User: The target is an Asp23/Gls24 family envelope stress response protein from Nocardioidaceae, possibly just one domain of it: MTEDQERRAADAAMLPIVASLGPAGVLGAHWLPDRAGTPVVWIRTATEAGRVAVESYAWVRPQVQVILARLGLPPDKVLALRLEVTSAEAEDRLFEE

The starting binder is a nanobody: QVQLVESGGGLVQAGGSLRLSCAASRSGVNFFSMGWYRQAPGKQRELVADIFYGGSTNYADSVKGRFTIARDNAKNTAYLQMNSLKPEDTAVYYCNAIPPFRLDRELWGQGTQVTVSS

Here is the predicted structure of the unmutated complex.
């Protein structure tokens, strides 16, 4: 699988990931691998409290991994997944006037 | 809103060193990809070095082995250590930062001049 094909598969998984994690307070997801090709998914919650909660849930990473695998991400990339969490509240504070 | 403040530019003789700093005016640097671009007169702006969201670094071929980018998340600051400077490194250097979800909210500093005399 080429990097372009991998990116397209991963990008396609972001909407299902958000839908699956919505009950946990997740609003968004982005595929942002590092430059060495390490798979990284960024998750966005509404609040800082939500971010802390999502980081505490052991089931979230496996759920993201399952969705990525179902959308065709290679097994070695799925296993190596890093999950990063931020919040809209934290981001919005950066841009407040 | 958050702003990027650059410092450390100036005039230096070839073979010398400079350290550029790019400080964000608010906390939260660990969310951002941060990097340095440069633009010489009559040239297009080019990437010099960056630290991507996951912490990996990237360098233009022309600066590999001479320049080092680092980030101090506690200080919301990215640094560019420039060693073995050459006249062709003369340019305005711009700091750039990109949030992971607000990609349209890309931030740029005002630029700092680096001049390397022969």
């Amino acid at each position: 699988m080429t990097e372009d094909q991998e990116r397209r598969a991963a990008d396609a998984a972001m909407l299902p990931i958000v839908a699956s994690l919505g009950p946990a307070g997740v609003l968004g997801a982005h595929w942002l691998p590092d430059r060495a090709g390490t798979p990284v998914v960024w998750i966005r919650t509404a609040t800082e409290a939500g971010r802390v909660a999502v980081e505490s849930y052991a089931w979230v990473r496996p759920q993201v991994q399952v969705i990525l695998a179902r959308l065709g991400l290679p097994p070695d990339k799925v296993l190596a997944l890093r999950l990063e969490v931020t919040s809209a509240e934290a981001e919005d504070r950066l841009f407040e006037e | 809103q958050v702003q990027l403040v650059e410092s450390g530019g100036g005039l230096v003789q070839a073979g010398g060193s400079l350290r550029l700093s790019c400080a964000a005016s608010r906390s939260g640097v660990n969310f951002f990809s941060m990097g340095w671009y440069r633009q010489a007169p009559g040239k297009q702006r080019e990437l010099v070095a960056d630290i991507f969201y996951g912490g990996s670094t990237n360098y233009a071929d022309s600066v590999k082995g001479r320049f080092t980018i680092a980030r101090d998340n506690a200080k919301n600051t990215a640094y560019l250590q420039m060693n073995s400077l050459k006249p062709e490194d003369t340019a305005v250097y711009y700091c750039n930062a990109i949030p992971p979800f607000r990609l349209d909210r890309e931030l740029w500093g005002q630029g700092t001049q680096v001049t390397v005399s022969s």

Where do they meet?

Reply: Nothing here comes from an assay; a model predicts every structure and every effect on binding. Numbering is sequential along each chain, not by an antibody scheme.

The binder's CDR3 lies across the target strands carrying His30, Trp42 and Thr86. CDR2 meets the target loop from Leu32 to Arg35, while CDR1 and the N-terminus meet the target helix bearing Leu94 and Phe95. Each round mutates the template, meaning the best binder so far.

User: Is the G54E+R105I variant predicted to bind worse than the template?

Reply: Yes, worse. In the template, CDR2's Gly54 grazes target Arg82 and CDR3's Arg105 rests against target Phe95. The variant cannot be placed reliably, so there are no new contacts to read, and neither mutation can be singled out.

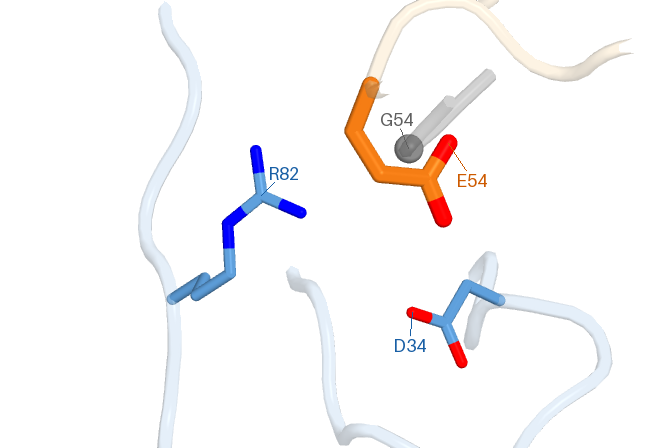
G54E overlaid on the template's pose near target Asp34 and Arg82, with the old side chain gray, the new orange and target residues blue. In every panel, a dashed line is a polar contact in that particular model; the text goes by what most predictions agree on, which may be fewer bonds.

User: Is Y53W a neutral change for predicted binding?

Reply: No, it's beneficial, and it enters the template. Like the tyrosine, Trp53 in CDR2 lies against target Leu32 and Trp42, and its larger ring probably covers this hydrophobic patch more fully. Binder Val29 also gains contact with target Leu94.

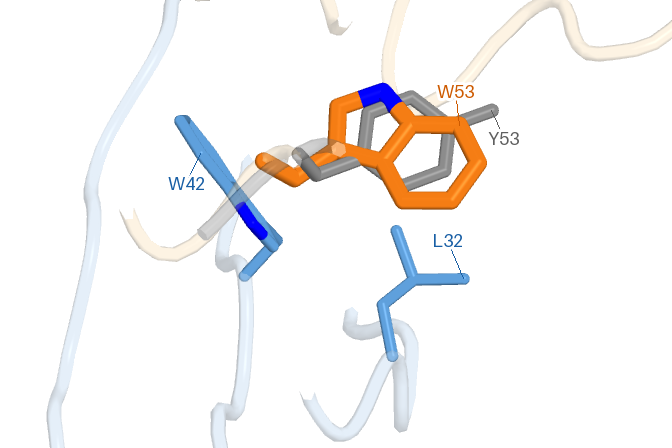
Y53W beside target Leu32 and Trp42.

User: Is complex formation favoured or disfavoured by W53F+G55R?

Reply: Disfavoured, the model says. Phe53 keeps target Leu32 and Trp42 as neighbours, but with a smaller ring. Binder Gly55 only brushes target Arg82, whereas Arg55 presses against that like charge while forming a salt bridge with target Glu84. Lost ring surface or repulsion could each outweigh the bridge.

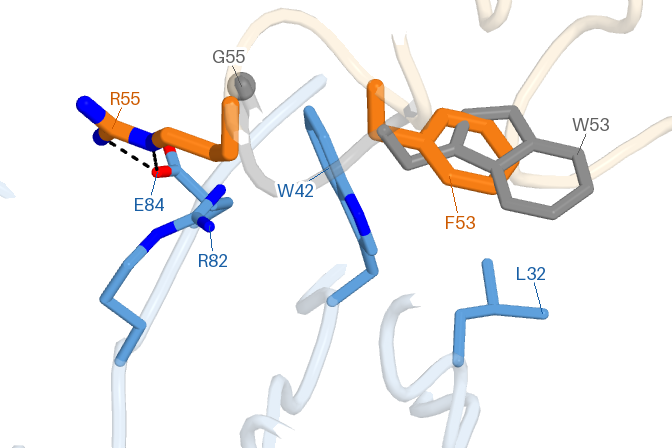
W53F+G55R with target Leu32, Trp42, Arg82 and Glu84.

User: Does F52Y+G54R bind worse than the template?

Reply: Yes, it is predicted to. In CDR2, Phe52 spans target Pro33, Asp34 and Arg35, while Tyr52 keeps only Asp34. Arg54 trades glycine's backbone hydrogen bond with target Arg82 for a salt bridge to target Glu84. The binder's N-terminus also loses its hydrogen bond to target Glu96. The cost cannot be assigned to either mutation alone.

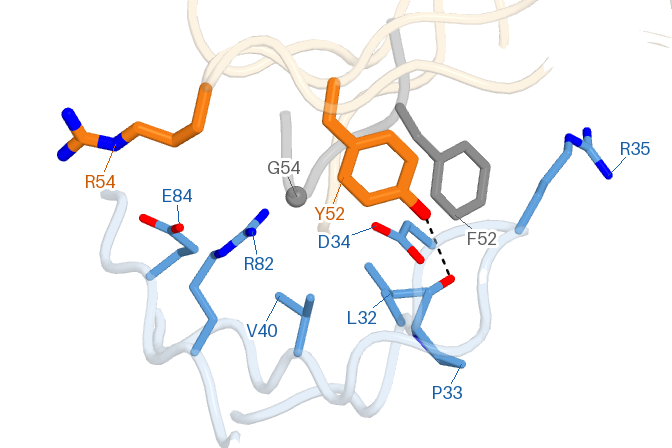
F52Y+G54R near target Pro33, Asp34, Arg35, Arg82 and Glu84.

User: Is F52T neutral as far as binding goes?

Reply: No, it is computed to be highly detrimental, and no dependable binding arrangement emerges. A short, branched threonine presumably cannot replace the broad ring that binder Phe52 lays along the target loop from Pro33 to Arg35.

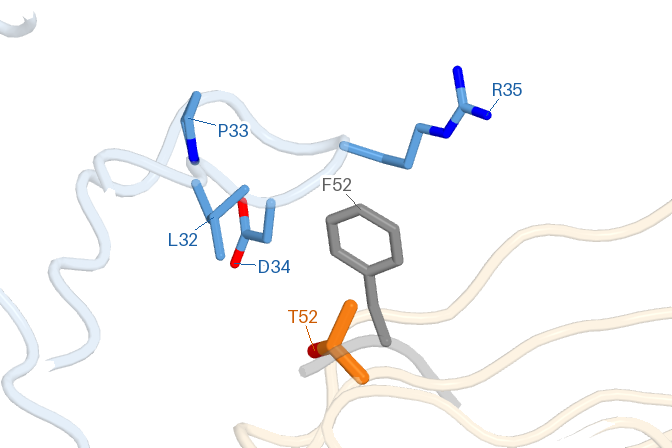
F52T at target Leu32, Pro33, Asp34 and Arg35.

User: Does P100A favour or disfavour the complex?

Reply: It disfavours it in the prediction. Ala100 in CDR3 keeps proline's backbone hydrogen bond to target His30 and its contact with target Trp42, so the local contacts don't explain the drop. Proline may hold the loop in shape. Farther off, binder Arg26 loses a hydrogen bond to target Glu96.

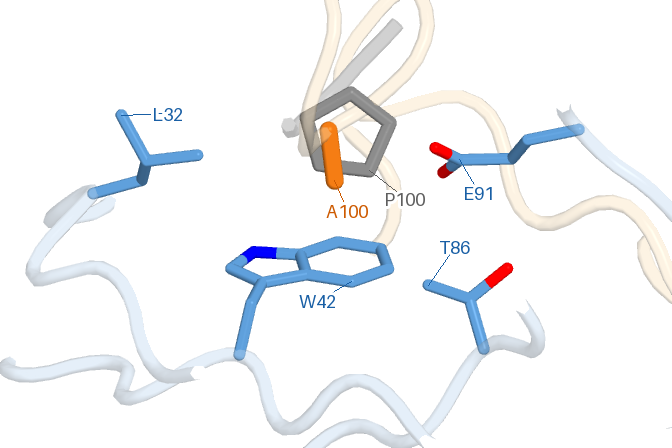
P100A with target Leu32, Trp42, Thr86 and Glu91.

User: Is the F32N variant a worse binder than the template?

Reply: No, it is predicted to be better, and becomes the template. Phe32 in CDR1 leans on target Leu94 and Phe95. Asn32 instead touches target Leu32 and hydrogen-bonds to target Trp42, and binder Leu103 also reaches target Leu32. A compact polar group apparently serves better here than a ring against the helix.

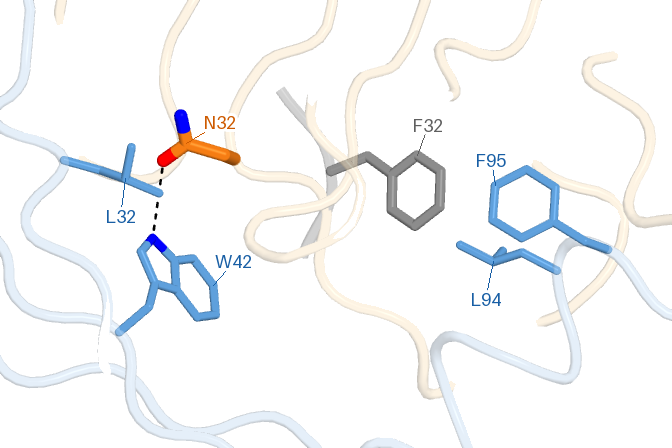
F32N among target Leu32, Trp42, Leu94 and Phe95.

User: Is P100R a neutral change?

Reply: No, it's strongly detrimental to predicted binding. Binder Pro100 now nestles against target Trp42 and Glu91, its backbone still bonded to target His30. With arginine, the model finds no convincing placement. Despite the nearby glutamate, a long, charged chain may not fit, and proline's rigidity is gone.

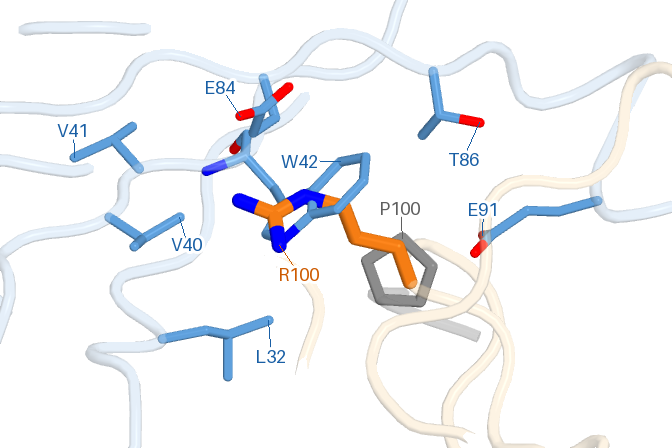
P100R overlaid on the template's pose near target Trp42, Glu84, Thr86 and Glu91.

User: Is complex formation favoured or disfavoured by N32Y+S56R?

Reply: Heavily disfavoured, as modelled. Binder Tyr32 still touches target Leu32, but exchanges asparagine's hydrogen bond to target Trp42 for one to the backbone of target Pro33. In CDR2, Ser56 simply touches target Asp34, while Arg56 adds a salt bridge to it and a hydrogen bond to target Thr38. Losing the Trp42 bond may be the cost, though the mutations aren't separated.

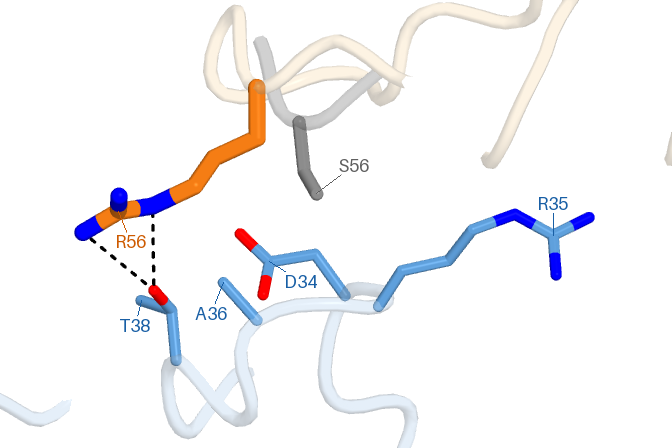
S56R beside target Asp34, Arg35, Ala36 and Thr38.

User: Does P100M bind worse than the template?

Reply: Yes, far worse by prediction, with no trustworthy model of the complex. Methionine is uncharged, so charge alone is unlikely to explain arginine's result. Alanine costs less than either, suggesting that the space by target Trp42 is tight and that proline's shape matters too.

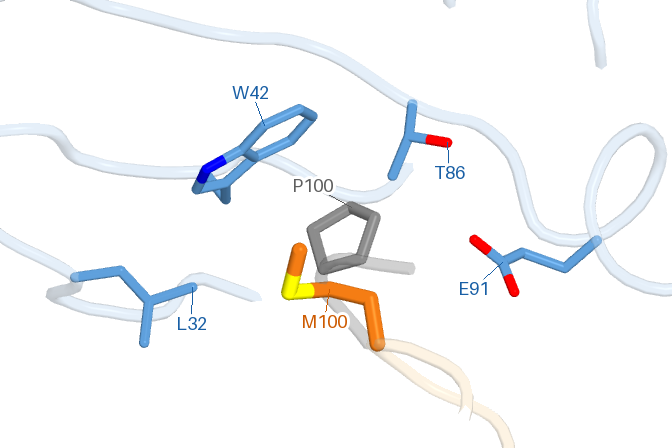
P100M with target Leu32, Trp42, Thr86 and Glu91.

User: Is N58L neutral for binding?

Reply: No, it's predicted to be detrimental. Asn58 and Leu58 in CDR2 both lie against target Arg35, so the contacts give no clear reason. A polar amide may be a better neighbour for that charge.

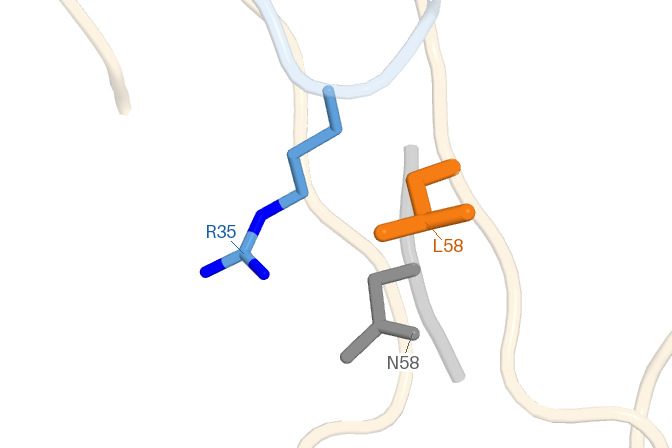
N58L next to target Arg35.

User: Does F31Y favour or disfavour complex formation?

Reply: The model strongly disfavours it. Either ring at this CDR1 position meets target Leu94, and the contacts don't account for so large a loss. The added hydroxyl may sit in nonpolar surroundings without a partner.

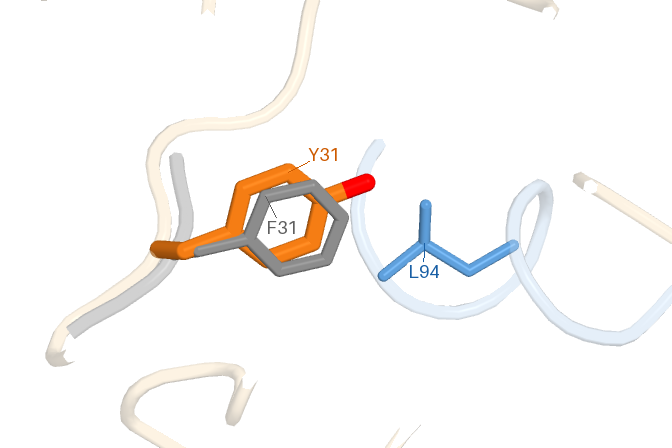
F31Y against target Leu94.

User: Is the G28D+F52Y variant worse at binding than the template?

Reply: No, it is predicted to be better, and both mutations join the template. Gly28 in CDR1 only skims target Ala90. Asp28 settles against target Arg93 with a salt bridge and a backbone hydrogen bond, and binder Val29 reaches Arg93 too. Tyr52 keeps phenylalanine's contacts with target Asp34 and Arg35, while binder Gly54 regains its bond to target Arg82. The new charge pair is a plausible source of the gain, but neither mutation is tested alone.

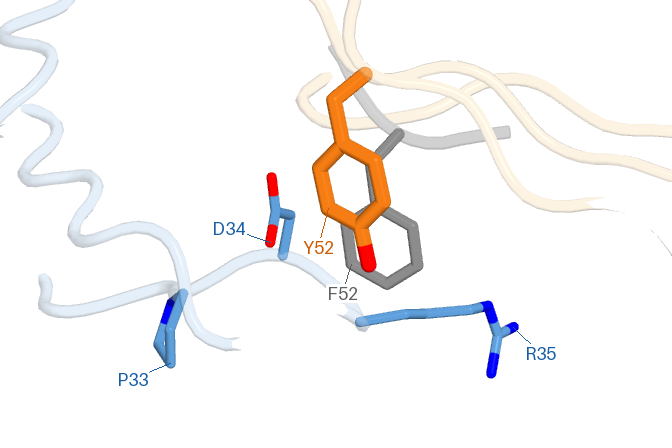
F52Y along target Pro33, Asp34 and Arg35.

User: Is D28Q+R105H a neutral change?

Reply: No, the computed effect is severely detrimental. Uncharged Gln28 has no lasting contact with the target, and binder Arg26 and Val29 also come away from target Arg93. His105 stays against target Phe95, as the arginine does. That points toward position 28, without clearing the histidine.

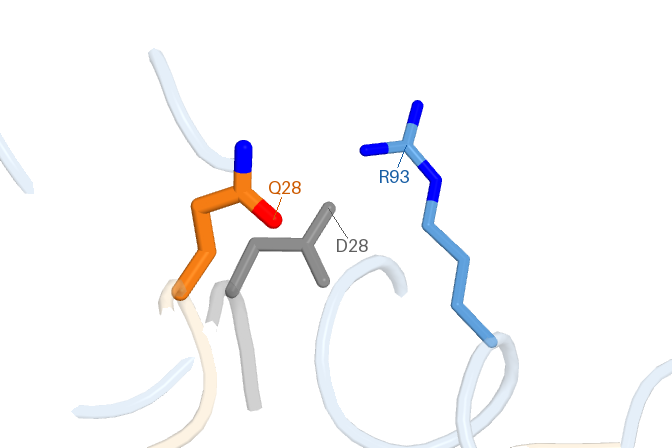
D28Q near target Arg93.

User: Is the complex favoured or disfavoured by D28I?

Reply: Disfavoured in the prediction. Binder Ile28 touches target Glu48 instead of pairing with target Arg93. Binder Arg26 and Val29 again leave Arg93, and binder Asn30 loses its hydrogen bond to target Thr86. This single mutation supports the idea that aspartate anchors CDR1 to the helix.

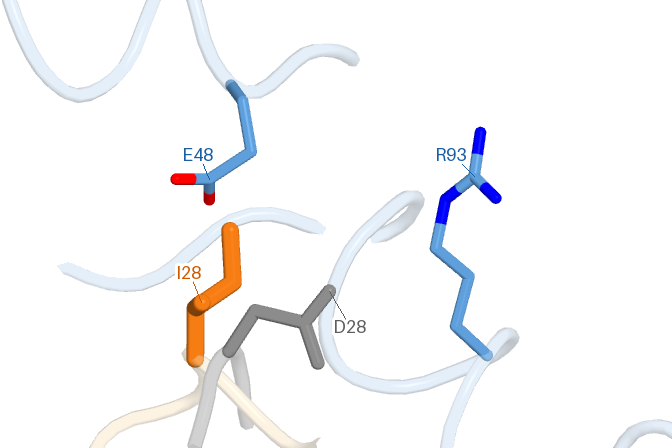
D28I with target Glu48 and Arg93.

User: Does D50A bind worse than the template?

Reply: Yes, it is expected to bind much worse. Asp50 in CDR2 forms a salt bridge with target Arg35, whereas Ala50 makes no persistent contact. With no other contact changes, the missing charge pair is the likely cause.

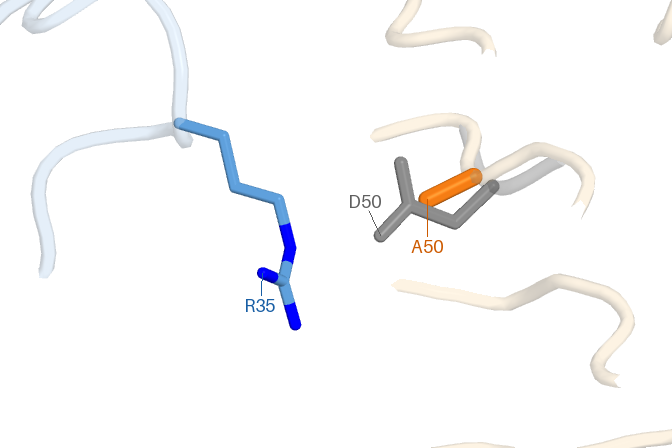
D50A facing target Arg35.

User: Is G54A neutral as far as binding goes?

Reply: No, it's detrimental in the model. Binder Gly54's backbone hydrogen bond to target Arg82 disappears, and alanine makes only glancing contact with target Asp34, Thr38, Val40 and Arg82. Even a methyl group may crowd this spot or disturb a backbone shape that glycine allows.

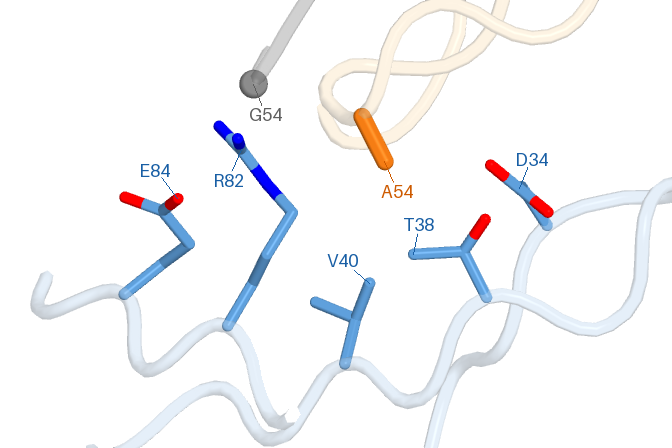
G54A among target Asp34, Thr38, Val40, Arg82 and Glu84.

User: Does F101M favour or disfavour the complex?

Reply: It is predicted to disfavour it sharply. Phe101 in CDR3 sits among target Gly28, Ala29, His30, Trp42, Ile43, Arg44 and Thr86. Met101 keeps most of these, losing target Gly28 and adding target Glu91, and binder Gly54 loses its bond to target Arg82. A flexible chain probably fills this pocket less well than a flat, rigid ring.

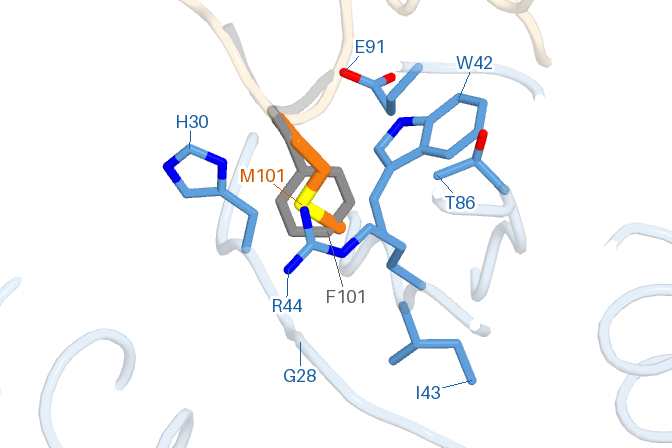
F101M amid target Gly28, His30, Trp42, Ile43, Arg44, Thr86 and Glu91.

User: Is the V29I+G54E variant worse at binding than the template?

Reply: Yes, far worse, as computed. In CDR1, Val29 touches target Arg93 and Leu94, but Ile29 keeps only Leu94, and binder Asp28 loses its backbone bond to Arg93. Glu54 lies against target Thr38, Val40 and Arg82 and hydrogen-bonds to Thr38's backbone, giving up glycine's bond to Arg82. Either mutation could be responsible.

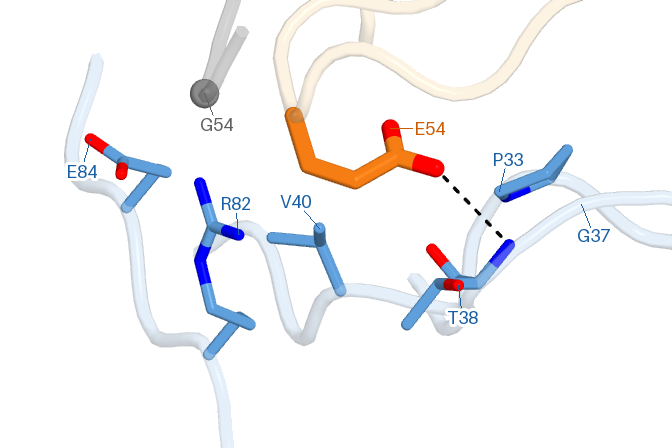
G54E near target Thr38, Val40, Arg82 and Glu84.

User: Which design comes out best overall?

Reply: The one carrying G28D+F32N+F52Y+Y53W. It is predicted to bind far better than the start, with moderate confidence in the modelled interface. Its sequence is: QVQLVESGGGLVQAGGSLRLSCAASRSDVNFNSMGWYRQAPGKQRELVADIYWGGSTNYADSVKGRFTIARDNAKNTAYLQMNSLKPEDTAVYYCNAIPPFRLDRELWGQGTQVTVSS

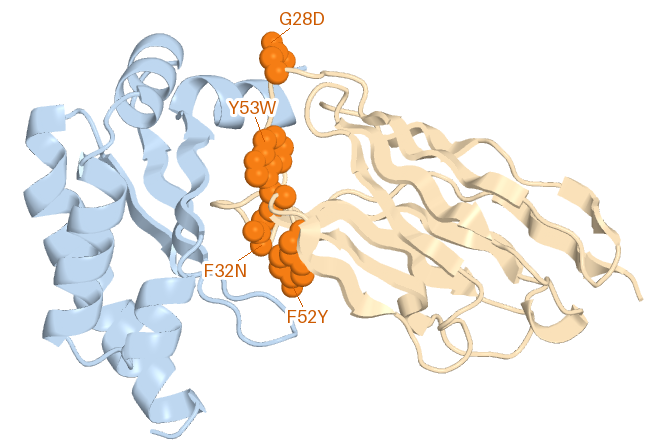
The whole final complex, with the target pale blue, the binder pale orange and side chains that differ from the start as orange spheres.

User: What does this target want from a binder?

Reply: Around target Trp42, the predictions favour binder Phe101 in the pocket, compact and rigid Pro100 beside it, a large ring at Trp53, and a small hydrogen-bonding side chain at Asn32.

They also favour acidic partners for target arginines: binder Asp50 for Arg35 and Asp28 for Arg93. Along the target's Asp34 and Arg35, they prefer an aromatic ring at binder position 52, with polar Asn58 nearby. Binder Phe31 does best against target Leu94 without a hydroxyl, and Gly54 leaves the backbone free to bond with target Arg82.

On these predictions, avoid long side chains at binder position 100, any side chain at 54, non-aromatic replacements at 52 or 101, and removal of either aspartate. Nor is an extra salt bridge enough: the variants adding one through arginine at 54, 55 or 56, each alongside another mutation, are all predicted to bind worse.